The binder covered a mixed surface on a DUF4440 domain-containing protein from Paracoccaceae: one face of a helix, the strands beside it and several neighboring loops. It was a 75-residue minibinder, and its first helix lay across this site.

Target sequence: MTEYQKWLDTISASYKDGDYDTYVECFELPFTVITNTANILVTEKDELRAGFDALCHMLRGEGITDSIRIASNVRNLGPNLMIGRYDTHLLRGANRVFDPLLSATTLRRSPDGQWRACSFTLDLGNAQWPFYTLMLPQTSATIVAA

Starting binder sequence: MAKPFSFMVLLVYLQMLNQFPARGRESAERFLAPYGGVEAFLEYAERVMRESKDPDRRRVAAELLERTKRVFGIS

Structure prediction before any mutation:
């Protein structure tokens, strides 16, 4: 497991430690967040900081002690560009809380030699428009994150 | 002093609602507290729907509005 997994491990540690200074260096600005229903361009460091702080807050509030990211498919598209899929495992101590969240990200190697995310793709649920029925929450322990 | 919302915070909130549905209201109350709670969220999300020129951002805000109202029992 090479540069892609090293990048994932850096992200996972940054959330666990609340280390924004490490986190911010893992991204290009601008970068794109792609979801089922949206393409969101993130252009400002303040937005990146707000998202980082919000995610750390969410994890802590839900008792998540670790979020571990494991690459499943990685492809080099050139010497400075790679794309991969990865699963995020949320843990409360030794226990996995939910089925893994599948994401994809594209990394570009900057002139300084560091790999940085330029896009991030995940399934954030389903906003049905215009032709689908509203998806209702389940009352059982159904995992809705993809 | 309440933290300001931004659209990235809404994306994390959407992720939280998707990942932790069984604790819906408790999770939502805890998540929103530093930002001024559900009332501040409603105001912000309605402003995004009203003022954003990005239809994707309006759609996300609309979904979150509907889900949050359901979670809190608001009509």
């Amino acid at each position: 497991m090479t540069e892609y997994q090293k990048w994932l491990d850096t992200i996972s540690a940054s959330y666990k430690d609340g280390d924004y200074d490490t986190y911010v260096e893992c991204f290009e600005l601008p970068f794109t967040v792609i979801t089922n229903t949206a393409n969101i361009l993130v252009t400002e460091k303040d937005e990146l900081r707000a998202g980082f702080d919000a995610l750390c807050h969410m994890l802590r509030g839900e008792g998540i002690t670790d979020s571990i990211r494991i690459a499943s498919n990685v492809r080099n598209l050139g010497p400075n560009l790679m794309i991969g899929r990865y699963d995020t495992h949320l843990l409360r101590g030794a226990n996995r809380v939910f089925d893994p969240l599948l994401s994809a990200t594209t990394l570009r190697r900057s002139p300084d030699g560091q790999w940085r995310a330029c896009s991030f793709t995940l399934d954030l649920g389903n906003a049905q428009w215009p032709f689908y029925t509203l998806m209702l929450p389940q009352t059982s322990a159904t995992i809705v994150a993809a | 002093m309440a933290k300001p919302f931004s659209f990235m915070v809404l994306l994390v909130y959407l992720q939280m609602l998707n990942q932790f549905p069984a604790r819906g209201r408790e999770s939502a109350e805890r998540f929103l507290a530093p930002y001024g709670g559900v009332e501040a969220f409603l105001e912000y999300a309605e402003r995004v729907m009203r003022e954003s020129k990005d239809p994707d951002r309006r759609r996300v805000a609309a979904e979150l509005l509907e889900r949050t109202k359901r979670v809190f029992g608001i009509s």

Every structure here was predicted, and every binding label came from scoring those models, with nothing measured. Each design was built from and compared with the incumbent, the best design up to that point. Mutated residues always belong to the binder.

## Design 1

V12->A + M16->Y changed two residues in the first helix. V12 had rested against target G51, A54, L55 and M58, and M16 against M58. The variant was predicted to bind far more weakly than the incumbent. No reliable pose emerged, so lost packing at 12 and crowding at 16 were both possible causes.

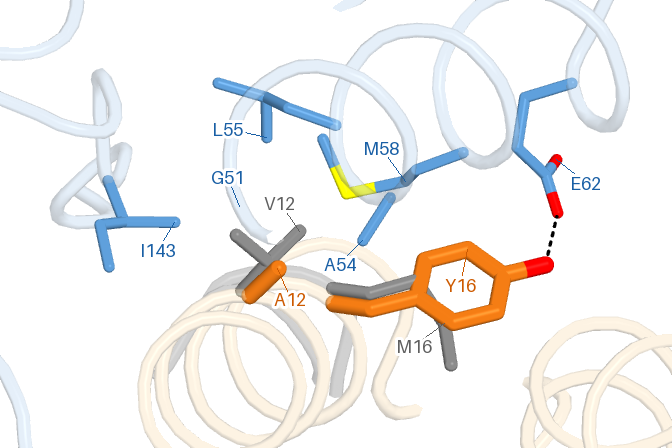
V12->A + M16->Y near target G51, A54, L55 and M58, with old side chains gray, new ones orange and target residues blue. Each close-up shows one of several predicted models, with close polar atoms joined by dashes; a bond that most other predictions lack is treated as absent in the text.

## Design 2

V9->D + F20->M replaced a valine touching target A50 and A54 and a phenylalanine touching target E62, I64 and F98. The pair was annotated as strongly affinity-lowering in the prediction. The binder could not be placed with confidence. Aspartate is costly to bury against alanines, which made it the likelier culprit.

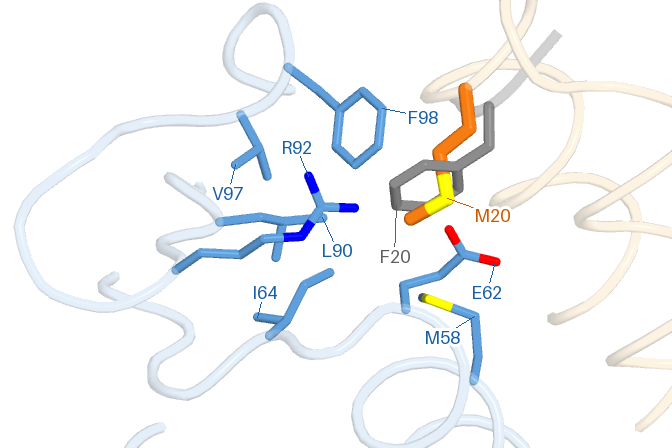
F20->M near target E62, I64 and F98.

## Design 3

V12->F + F20->A enlarged the residue over target G51 and A54 and trimmed the one against target F98. Predicted affinity was severely compromised. With no dependable pose, one could only infer that a ring overfilled the first site, alanine underfilled the second, or both.

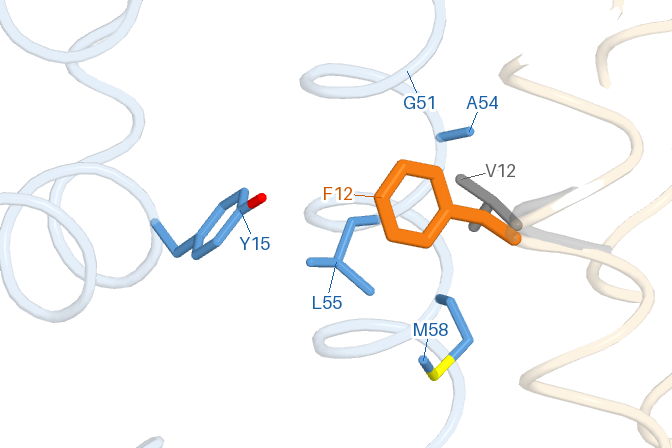
V12->F near target G51, A54, L55 and M58.

## Design 4

F7->D + Y35->A removed two aromatics: F7 had leaned on target I40, while Y35 only grazed target A54. Following these mutations, the binder was expected to bind more weakly. D7 still touched I40 and made a backbone hydrogen bond with target E47, but their negative charges sat close, probably repelling. A35 held no lasting contact, and the pose shifted, separating binder F31 from target H57 and binder R57 from I40.

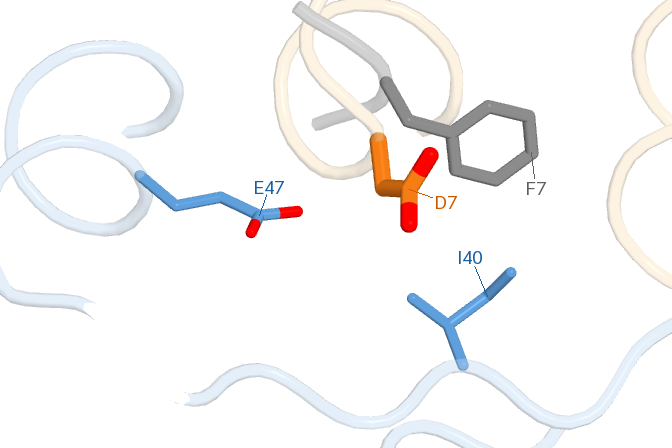
F7->D near target I40 and E47.

## Design 5

V12->W + Y35->K altered the valine seated on the target helix and the tyrosine at its margin. On evaluation, modelled binding was much weaker than the incumbent's. No convincing complex formed. Tryptophan was plausibly too large for the space above target G51, though the lysine's share remained unknown.

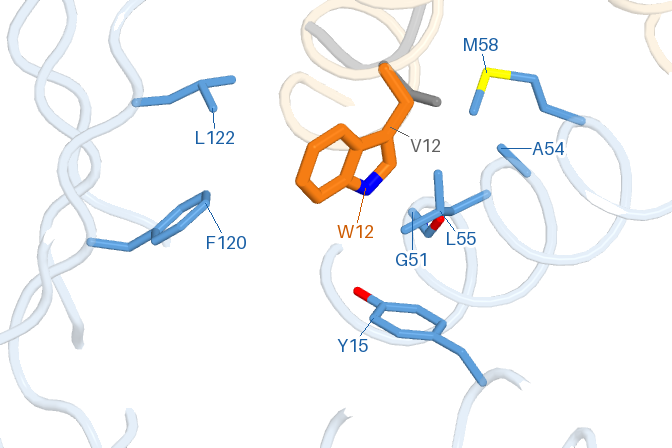
V12->W near target G51, A54, L55 and M58.

## Design 6

V12->G + Q15->R changed the same valine and a glutamine lying against target L124. When both were introduced, the predicted complex was far weaker, and its pose was uncertain. Glycine offers no side chain and destabilizes helices, while arginine brought charge toward a leucine; either could have hurt.

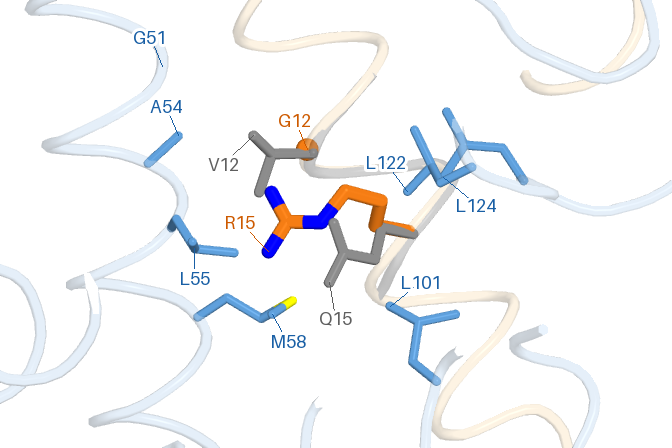
V12->G + Q15->R, laid onto the earlier pose, near target G51, L55, M58 and L124.

## Design 7

L11->R + F20->L replaced the leucine on target I40 and the ring on target E62, I64 and F98. The variant was expected to bind on par with the incumbent, which stayed. However, the binder took a different pose, with neither new residue in steady contact. The tie therefore said little about what the original sites tolerated.

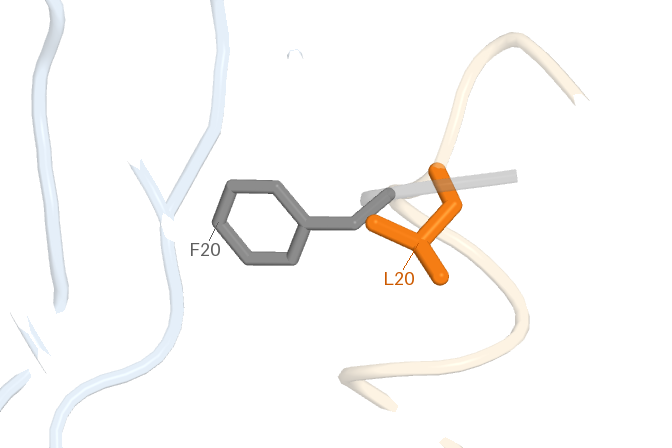
F20->L, with the old binder laid onto the new pose and no target residue near enough to draw.

## Design 8

D56->N + R59->M moved to the binder's fourth helix. D56 had touched target A38 and hydrogen-bonded to the N39 backbone; R59 had touched target T37 and bonded to its backbone. The pair was annotated as affinity-preserving in the model and was not kept. N56 took over the T37 bond, M59 met target W129, and binder F20 reached target M58, so gains seemingly balanced losses.

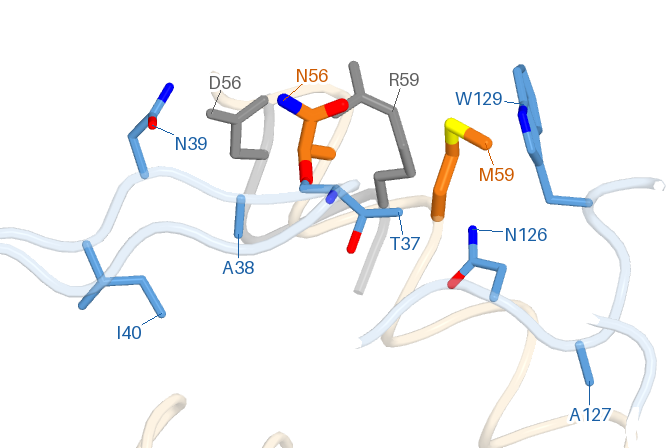
D56->N + R59->M near target T37, A38, N39 and W129.

## Design 9

L14->V + Q19->S shortened a leucine against target L124 and a glutamine that skimmed target M58, L90, F98 and L101. Predicted affinity was essentially unaltered, and the incumbent remained. V14 still reached L124 and S19 touched F98, suggesting that little useful contact had been sacrificed.

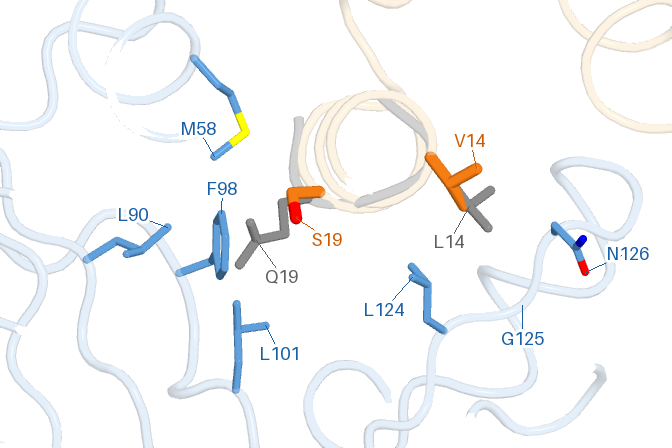
L14->V + Q19->S near target F98, L101 and L124.

## Design 10

Q15->L + D56->S changed the glutamine on target L124 and the aspartate at target A38 and N39. Following these mutations, the binder was predicted to bind more strongly, and it became the incumbent. L15 kept the L124 contact, while S56 kept both the A38 contact and the N39 backbone bond. Unchanged partners left the gain unexplained, although leucine suits a greasy neighbor and serine can hydrogen-bond without burying a charge.

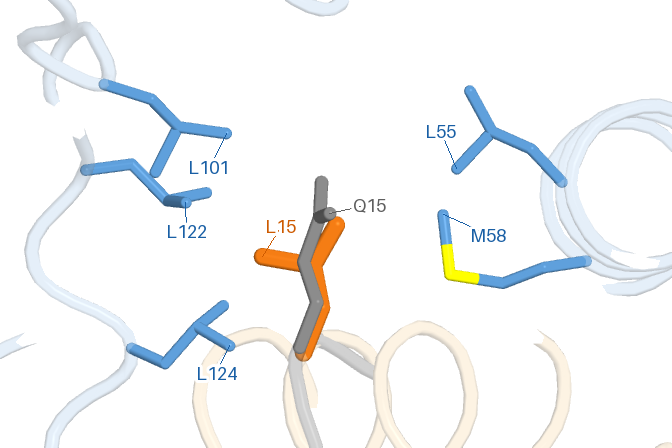
Q15->L near target L55, M58 and L124.

## Design 11

L11->P + L15->M replaced two leucines that both lay against target L124 in the new incumbent. Computed binding was about as strong as before, so neither mutation was retained. P11 only brushed target I40 and L124, M15 added target M58, and binder V9 left target A50. Proline usually strains a helix, but methionine's reach may have compensated.

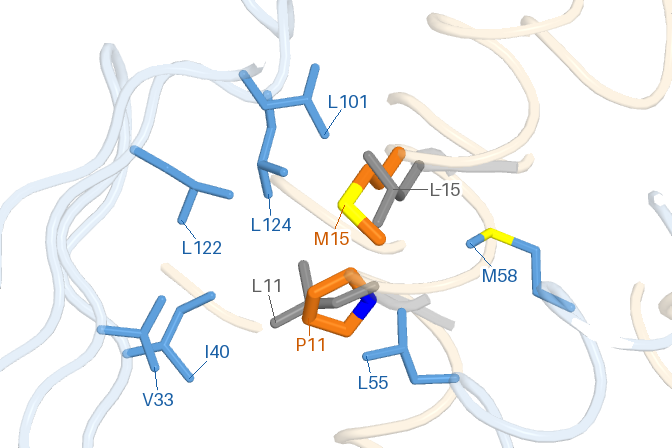
L11->P + L15->M near target I40, M58 and L124.

## Design 12

V12->A + D54->Q altered the valine on target A54, L55 and M58 and a loop aspartate hardly touching target N39 and I40. With these introduced, the modelled complex was weaker. Q54 gained a hydrogen bond to the target L41 backbone, but A12 fell short of M58, and binder F31 lost packing against target A54 and H57. As every replacement of V12 had accompanied a decline, valine's size probably mattered.

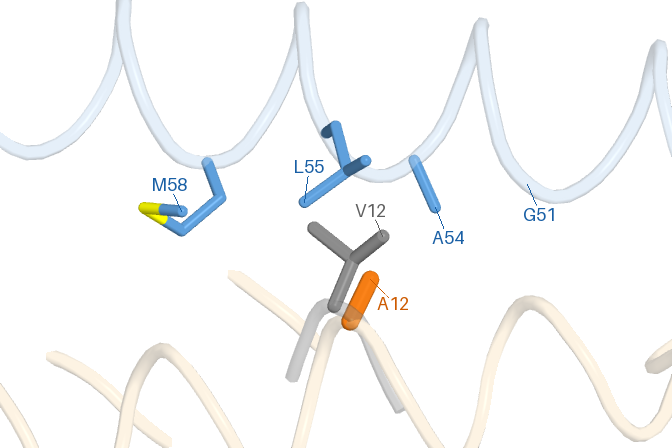
V12->A near target G51, A54, L55 and M58.

## Design 13

Q19->L + F20->M changed a glutamine in faint contact with target F98 and L101 and the ring on target E62, I64 and F98. The variant was predicted to bind more strongly and replaced the incumbent. L19 settled onto F98 and L101, plausibly burying more nonpolar surface. M20 retained E62 and F98 but not I64, and binder V12 lost target M58. Methionine's acceptability here pointed back to V9->D as design 2's problem.

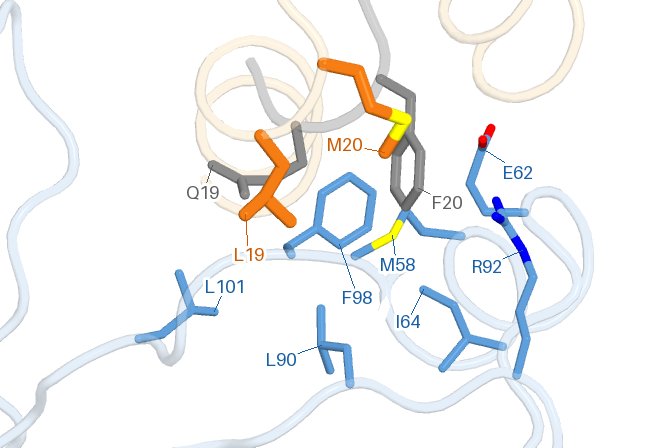
Q19->L + F20->M near target E62, F98 and L101.

## Design 14

M20->F + S56->A restored the ring beside target E62 and F98 and removed the serine that bonded to the target N39 backbone. The pair was annotated as preserving predicted affinity and was not adopted. F20 regained target I64, A56 barely reached the target, and in a shifted pose binder R57 lost its bond to the target L41 backbone. Either these changes offset each other or each mattered little.

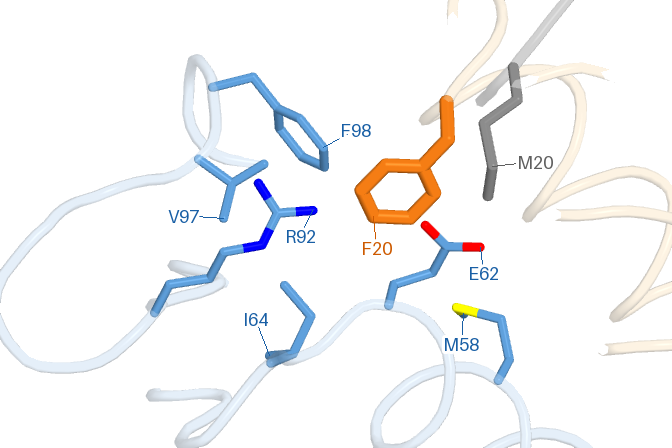
M20->F near target E62, I64 and F98.

## Design 15

M20->I + F31->I changed the methionine on target E62 and F98 and a second-helix phenylalanine spanning target A54, H57 and M58. Expected affinity was heavily compromised. I20 kept its partners, but I31 held only M58 and lost the backbone bond with H57. The pose moved: binder M8 and V12 gained contacts, while V9 left target A50 and A54 and binder S27 lost its bond to target E62. The broad ring at 31 had probably braced the interface.

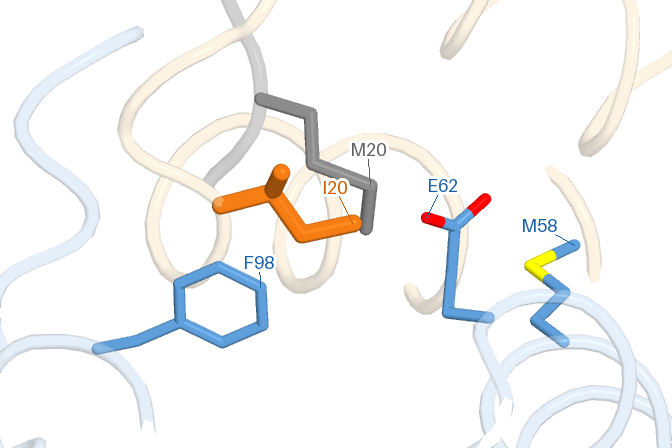
M20->I near target M58, E62 and F98.

## Design 16

L11->Y + L15->M replaced one leucine that now only skirted target V33, I40 and L124 and another lying on L124. Following these mutations, predicted binding was much weaker. Y11 pressed against all of these and target T35, while M15 left L124 and merely grazed target L55. Since methionine had been tolerated in design 11, the bulky tyrosine may have displaced it.

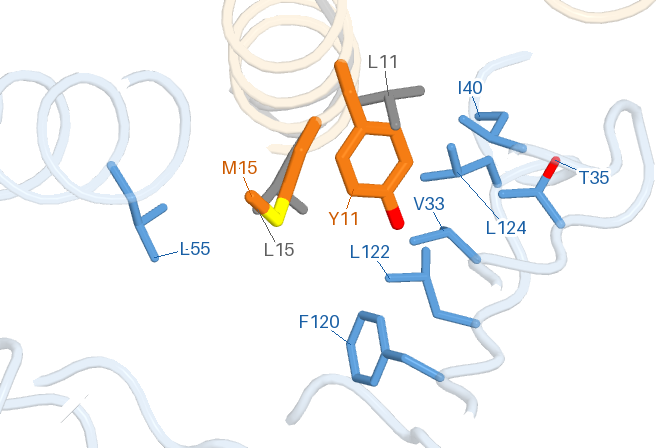
L11->Y + L15->M near target V33, T35, I40 and L124.

## Design 17

S6->L + P55->K changed a loop serine just touching target A50 and a proline with no stable target contact. This binder was computed to bind more strongly than the incumbent and succeeded it. L6 lay against target D46, E47 and A50, while K55 stayed clear. Binder F7 and M8 gained backbone bonds with E47, and binder A62 met target W129, although binder R57 lost its salt bridge to E47. Leucine's wider coverage was the visible explanation, but removing the proline could have helped indirectly.

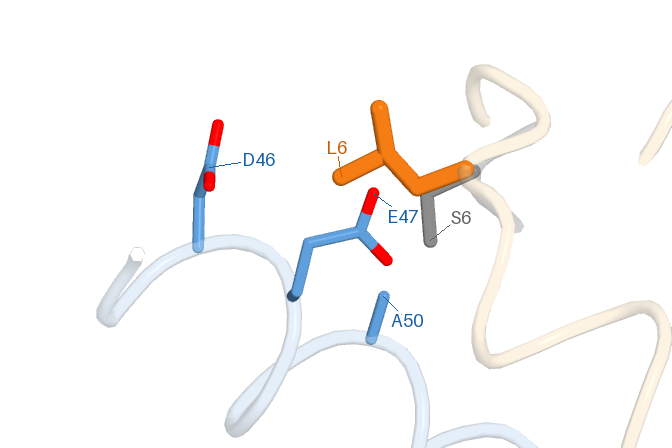
S6->L near target D46, E47 and A50.

## What the target favored

Design 17 was the best overall, carrying S6->L + Q15->L + Q19->L + F20->M + P55->K + D56->S. It had a confidently modelled interface and was predicted to bind far better than the start.

Final binder sequence: MAKPFLFMVLLVYLLMLNLMPARGRESAERFLAPYGGVEAFLEYAERVMRESKDKSRRRVAAELLERTKRVFGIS

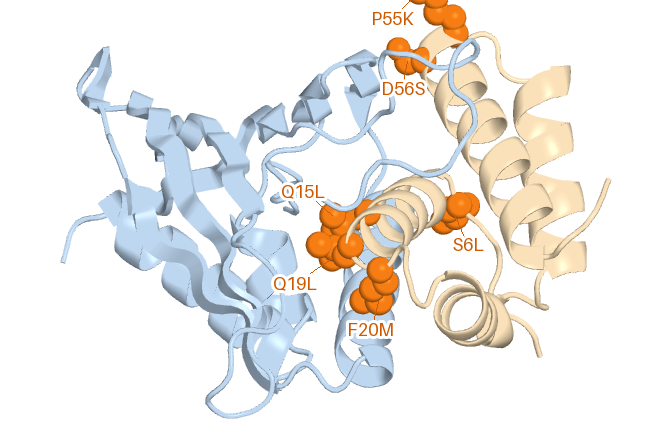
The whole final complex, with the target pale blue, the binder pale orange and side chains differing from the start as orange spheres.

Because mutations came in pairs, individual preferences remained inferences. The predictions favored compact valines at binder positions 9 and 12 against the target helix from A50 to L55, and phenylalanine at 31 across target A54, H57 and M58. Around this core they favored leucines: at 6 by target A50, at 15 on target L124, and at 19 on target F98 and L101. Position 20 accepted methionine or phenylalanine.

Polar contacts lined the edges, with binder S27 and R30 engaging target E62, and binder S56 and R57 bonding to the target backbone at N39 and L41. The predictions argued against aspartate at 7 or 9, shrinking or enlarging V12, trading the ring at 31 for isoleucine, and placing a bulky aromatic at 11.